Side-chain swaps in a minibinder against an NgoFVII-type nuclease domain

A largely helical surface poses a chemical problem: most of its backbone hydrogen bonds are already satisfied, so a partner must hold on chiefly through side chains, and must repay the cost of every polar group it strips of water. The target here was a bacterial protein containing the N-terminal domain of the type II restriction endonuclease NgoFVII. All structures and outcomes below were computed predictions, assessed at the interface, and none was measured.

Target sequence: MGAGFDSQAMARIERFLADHPAGHLHVVTGFASMAGLAWLARKAAKRPVTVVIGDLRTGMDNFEARDAAEAAEFISRPDVRILNWYRTDKNKKGAAIAHSKVFAVEGPEGRPIAVLAGSANLTMTGLSANMETMVEAVQEDREAAFKQVVWLERQGWDATERVMEKARPKEKEAAGAGCMPALVSAAFAVARFALLGQHTPKANL

Starting binder: SEIELIKNGFRLFWGLIRPVLFAMDPDSPSAQEQDRRAKEAIKLMDSGKLSEEETRAVFIDFLKTLFKDYPELYEEFLKN

The 80-residue helical binder began without a reliably modelled position on the target. Each mutant was built from the best design at the time, called the working design, and compared with it. Swaps always refer to the binder, and residues numbered above 80 always belong to the target.

With A23I+F67L+E75S+L78F, predicted binding came out about equal to that of the starting design. These swaps in the first, third and fourth helices left the binder's placement uncertain, so no contacts could be interpreted, and they were not kept.

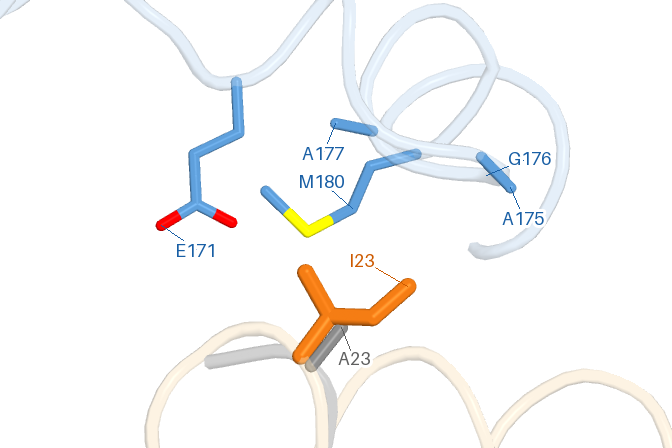
A23I near target Ala175 and Met180, with the earlier binder superposed on the mutant's pose; old side chains are gray, new ones orange and target residues blue. In every panel, a dashed line is a polar contact in that particular model; only those that persist from model to model count as bonds in the text.

With P19V+E52Q+F59V+K79Y installed, the design was predicted to be an inferior binder. Neither it nor its parent had a dependable pose, so the decline had no structural explanation. The starting sequence remained the working design.

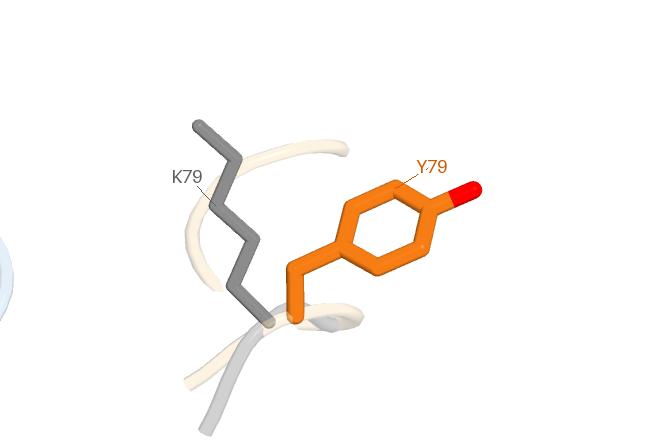
K79Y, with the earlier binder superposed on the mutant's pose and no target residue near enough to draw.

For L16F, the direction of predicted binding was sharply upward. The binder now had a credible pose, in which Phe16, on its first helix, lay among target Ala68, Ala69, Ala72, Pro169, Leu183, Ala186 and Ala187. Alanines leave room that a larger side chain can occupy, and the flat, nonpolar ring probably filled this hollow better than leucine had. The mutant became the working design.

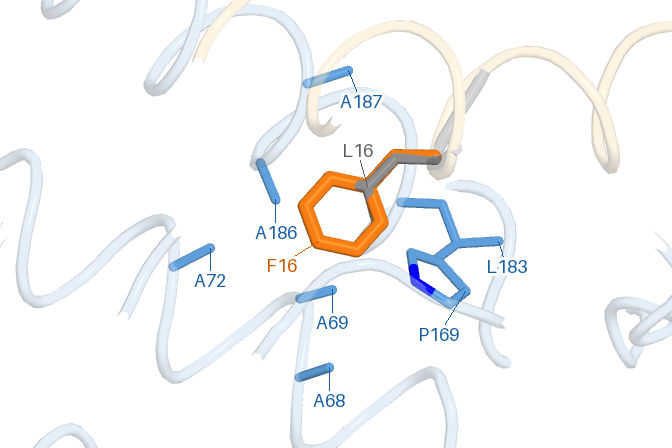
L16F among target Ala68, Ala69, Ala72, Pro169 and Leu183, with the earlier binder superposed on the mutant's pose.

When the binder was modified by F16Y+I17L, its predicted affinity fell steeply. Tyr16 formed a hydrogen bond to the backbone of target Ala167 but lost Ala68, Ala72 and Leu183. Next to it, Leu17 only grazed target Val184 and Ala187, against which isoleucine had rested. The new polar bond apparently could not make up for looser nonpolar contact, and both swaps were dropped.

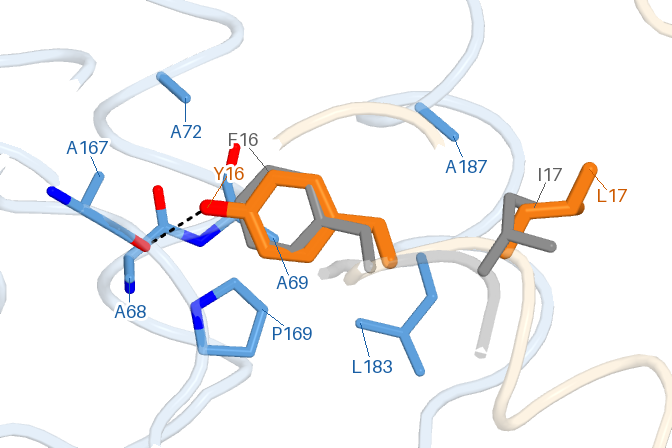
F16Y+I17L, with target Ala68, Ala72, Ala167, Leu183 and Ala187.

Where F16Y+I17M was made, predicted affinity slipped. Tyr16 again bonded to the Ala167 backbone, this time losing only target Ala68, while Met17 kept Val184 and Ala187 and also reached Phe188. The smaller penalty suggested that methionine suited position 17 better than leucine, at least beside tyrosine. The remaining loss may have reflected the cost of burying a hydroxyl. The working design was unchanged.

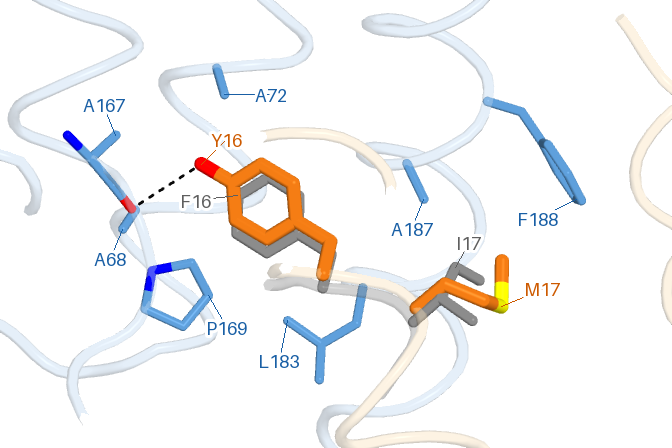
F16Y+I17M, with target Ala167, Pro169, Leu183, Ala187 and Phe188.

With N8H+F16W+R18Y+F67I, predicted binding came out far weaker than for the working design. The pose became unreliable, and the mutant was discarded. Tryptophan may have been too large for the Phe16 hollow, but the swaps also removed binder Phe67, which had touched target Phe188, along with Asn8 and Arg18, which had brushed Glu161 and Glu171.

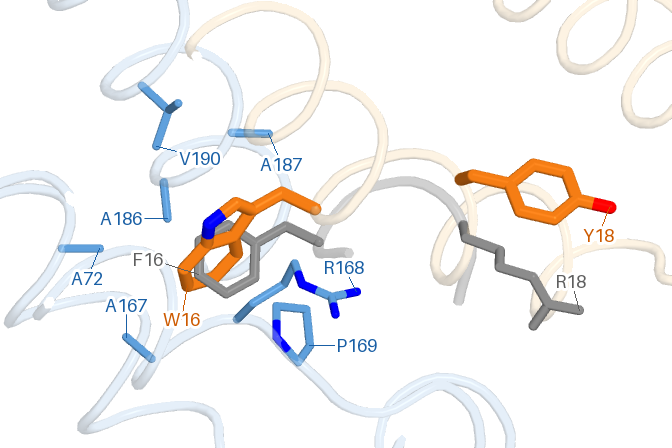
F16W and R18Y, with target Ala72, Arg168, Pro169, Ala186 and Val190.

With I17M+T55L+R56K+L73F installed, the design was predicted to be a superior binder, and all four swaps were carried forward. Met17 and the fourth helix's Phe73 kept their predecessors' contacts and both added target Phe188. Binder Leu66 also reached that ring, and Leu5 met target Met164. Lys56 reproduced arginine's contact and backbone hydrogen bond with target Leu195, while position 55 stayed out of steady contact. Fuller enclosure of Phe188 was a plausible cause, though no single swap could be credited.

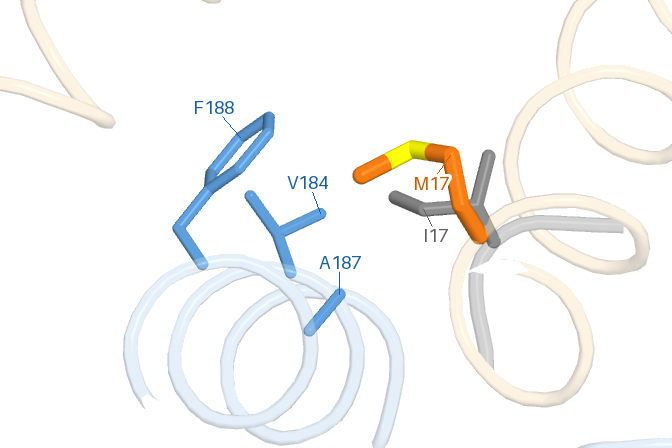
I17M beside target Val184, Ala187 and Phe188.

For F16W+F67I+E76K+F77Y, the direction of predicted binding was steeply downward. The binder again lacked a trustworthy placement and was rejected. Its Phe67, Glu76 and Phe77 had all bordered target Phe188, so this mutant disturbed that cluster as well as the Phe16 hollow. F16W and F67I had now failed together twice, and their effects could not be separated.

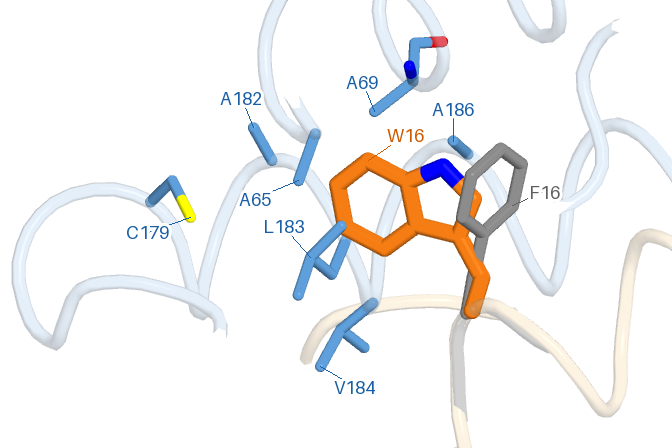
F16W superposed on the earlier design's pose, with target Ala65, Ala69, Leu183, Val184 and Ala186.

When the binder was modified by E4K+Q34L, its predicted affinity rose. Glu4 had placed a negative charge near target Glu161, whereas Lys4 lay against that residue. Position 34, in the second helix, made no steady contact in either form, and binder Pro19 gained target Ala175. Relief of charge repulsion was the likeliest explanation, although E4K was not tested alone. Both swaps entered the working design.

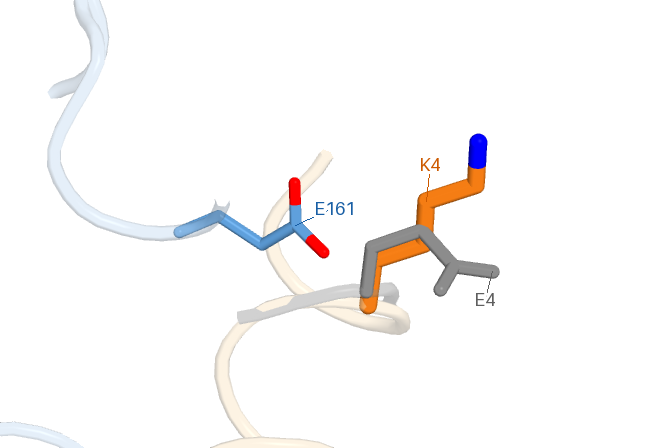
E4K beside target Glu161.

Where F59L was made, predicted affinity was preserved. In the third helix, Leu59 kept target Leu195 but gave up Ala191, which binder Phe13 picked up. That compensation may explain why the ring was dispensable. With no clear gain, the working design retained Phe59.

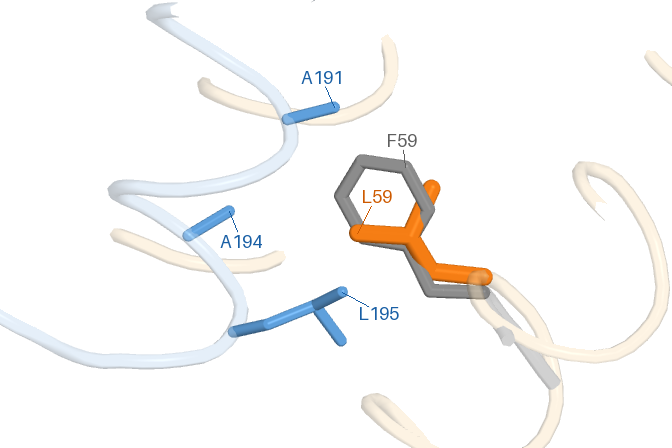
F59L with target Ala191, Ala194 and Leu195.

With E2K, predicted binding came out stronger than for the working design. Glu2 had made no steady contact, and Lys2 only brushed target Ala194 and Gly197, although binder Leu5 gained Ala194. The start of the first helix may have seated better, but such light contacts explained the gain only in part. The swap was kept.

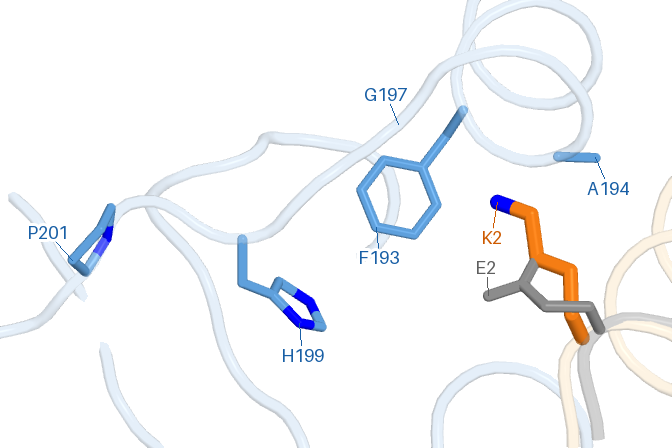
E2K near target Phe193, Ala194 and Gly197.

With R11D installed, the design was predicted to be a greatly inferior binder. Arg11 had lain against target Arg168 despite their like charges, and Asp11 formed a salt bridge in its place. However, binder Lys4 and Leu5 both left Glu161, and Leu5 also lost Met164; they moved to target Ile75 and Ser76, and to target Glu73, respectively. The short aspartate may have drawn the helix out of position to reach its partner. Arg11 was retained.

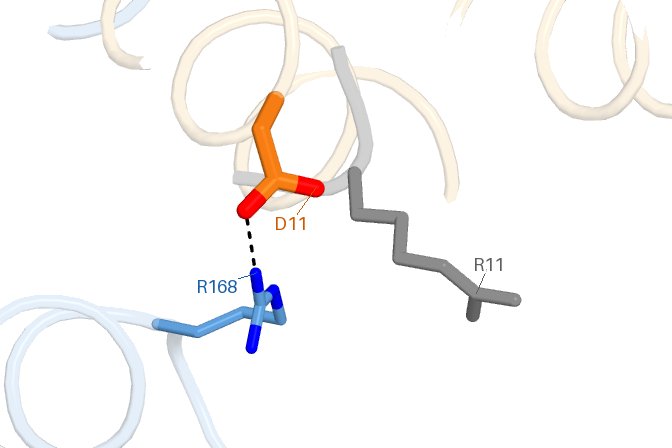
R11D beside target Arg168.

For K4R+G9F+F13L+K56W, the direction of predicted binding was sharply downward. The pose shifted, with Arg4 moving to target Ile75 and Ser76 and binder Leu5 losing Glu161, Met164 and Phe193. Where glycine had sat lightly against Met164, Val190 and Ala194, Phe9 spread from target Ala72 and Glu73 to Ala194, perhaps wedging the helix aside. Leu13 lost Phe188, and Trp56 added contacts, including a hydrogen bond to Thr200. The new contacts did not rescue the mutant, which was set aside.

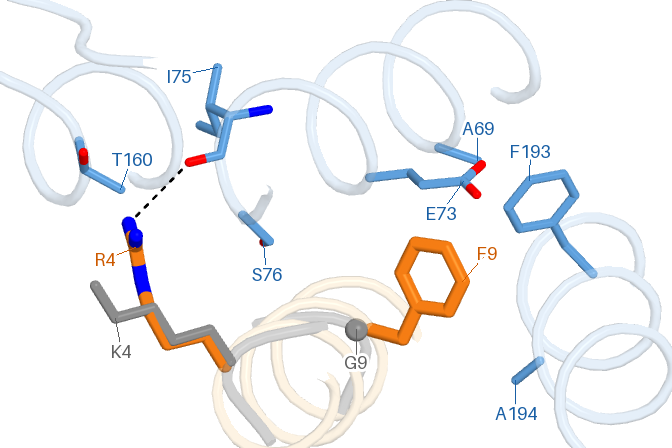
G9F and K4R near target Glu73, Ile75, Ser76 and Phe193, with the earlier binder superposed on the mutant's pose.

When the binder was modified by L12F+K56V+F59M+F77V, its predicted affinity fell heavily. Leu12 had nestled among target Met164, Ala167, Arg168 and Val190, but Phe12 lay against Glu161, Met164 and Glu165, and binder Lys4 and Leu5 lost their hold on that stretch. Val56 and Met59 preserved the old contacts, whereas Val77 lost Arg192 and the backbone hydrogen bond to it. Either disturbed region could have contributed, and nothing was kept.

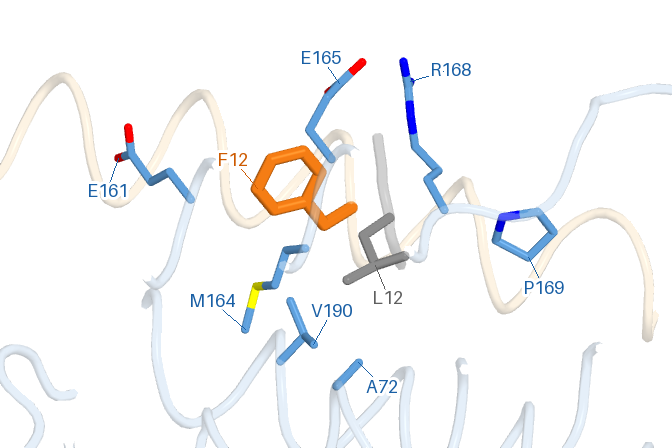
L12F with target Glu161, Met164, Glu165, Arg168 and Val190.

Where K4Y+G9F+F13I+F16M was made, predicted affinity dropped sharply. No dependable pose remained, and the mutant was rejected. Along one face of the first helix, it had removed the charge beside target Glu161, added bulk at Gly9 and replaced both rings flanking target Ala187. The damage could not be apportioned.

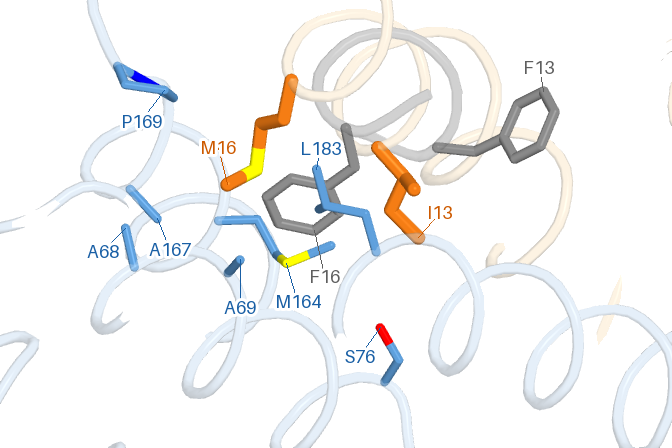
F16M and F13I, with target Ala68, Ala69, Met164, Pro169 and Leu183.

With L12F alone, predicted binding came out far weaker than for the working design. Phe12 touched only target Met164. Binder Leu5 lost Glu161 and Met164, and Asn8 lost its hydrogen bond to the Glu161 backbone, while a new salt bridge from binder Arg18 to Glu171 failed to compensate. The rigid ring seemed not to fit the space that leucine occupied, so Leu12 stayed.

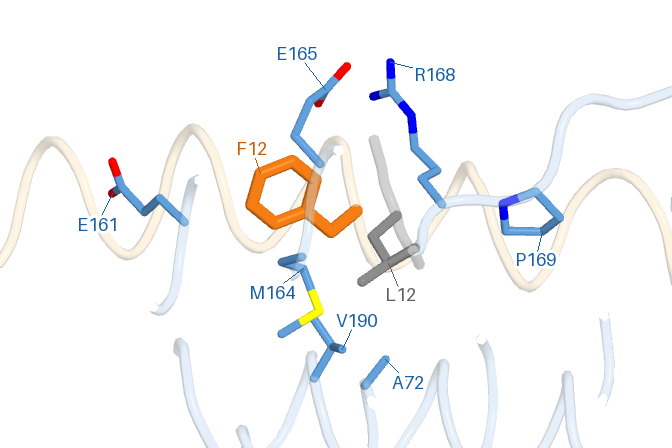
L12F with target Met164, Arg168, Pro169 and Val190.

With L5K+F67Y installed, the design was predicted to be an inferior binder. Lys5 gained hydrogen bonds to the backbone of target Phe193 and Gly197 but lost Met164. Tyr67 still touched Phe188, although binder Leu66 no longer did. Binder Lys4 gained a salt bridge to Glu165, and Phe13 and Phe77 reached Ala191, but Asn8 lost its bond to the Glu161 backbone. Added polarity at two nonpolar patches probably cost more than it returned, and neither swap was adopted.

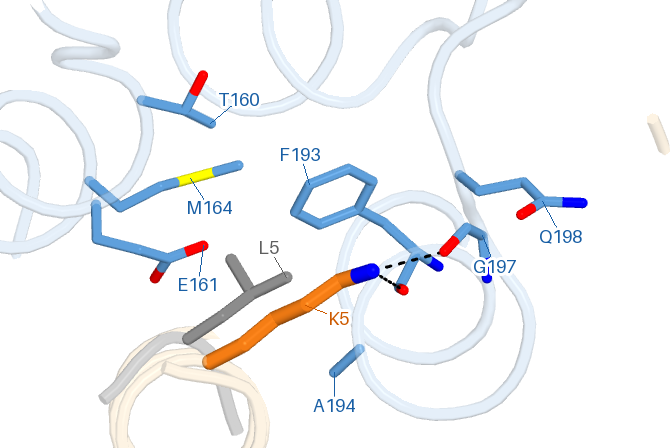
L5K with target Glu161, Met164, Phe193, Ala194 and Gly197.

For K56A, the direction of predicted binding was downward. Lysine's long hydrocarbon stem had rested against target Leu195, which alanine could scarcely reach. That lost contact was the likely cause, and Lys56 was retained.

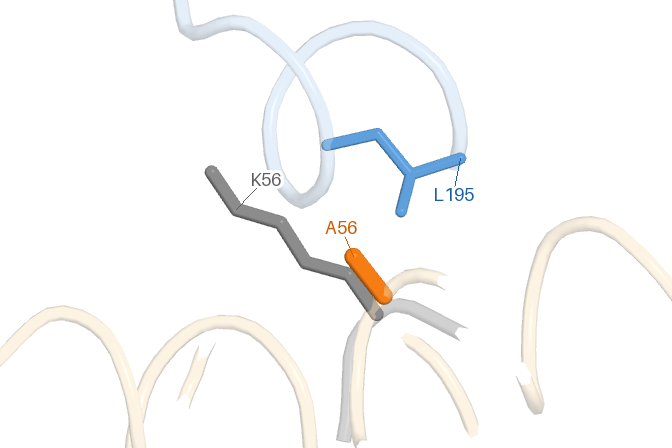
K56A beside target Leu195.

The best design overall therefore carried E2K+E4K+L16F+I17M+Q34L+T55L+R56K+L73F. It had a confidently modelled interface and was predicted to bind far better than the starting design.

Final binder: SKIKLIKNGFRLFWGFMRPVLFAMDPDSPSAQELDRRAKEAIKLMDSGKLSEEELKAVFIDFLKTLFKDYPEFYEEFLKN

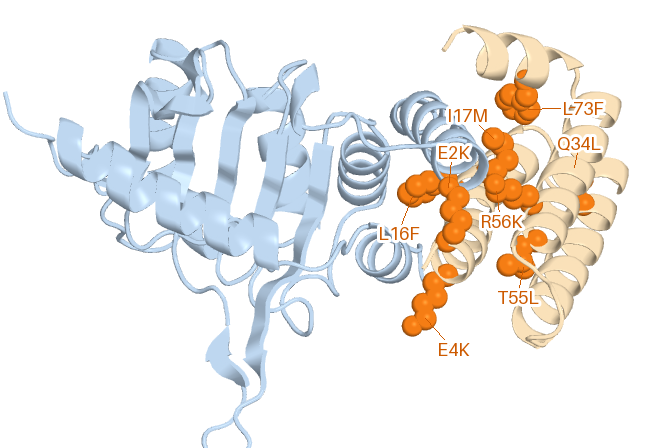
The whole final complex, with the target pale blue, the binder pale orange and side chains that differ from the start as orange spheres.

The predictions favored a closely fitted, mostly nonpolar interface carried by the binder's first helix. Phenylalanine at position 16, in the target's alanine-lined hollow, gave the largest gain, and leucine suited position 12 against target Met164 and Val190. The favored design also had Leu5 against target Met164 and Phe193, and surrounded target Phe188 with its Phe13, Met17, Leu66, Phe67, Phe73, Glu76 and Phe77, although their individual contributions were not isolated. Beside target Leu195, position 56 did better with lysine's reach than with alanine, and position 59 accepted leucine or phenylalanine. Lysine was preferred to glutamate at position 2 and probably at position 4, near target Glu161.

The predictions disfavored phenylalanine at position 12 and aspartate at position 11. Less certainly, because they came with other swaps, they disfavored tyrosine or tryptophan at 16, bulk at Gly9 and lysine at 5. New hydrogen bonds and salt bridges repeatedly failed to improve predicted binding when the first helix lost its nonpolar fit.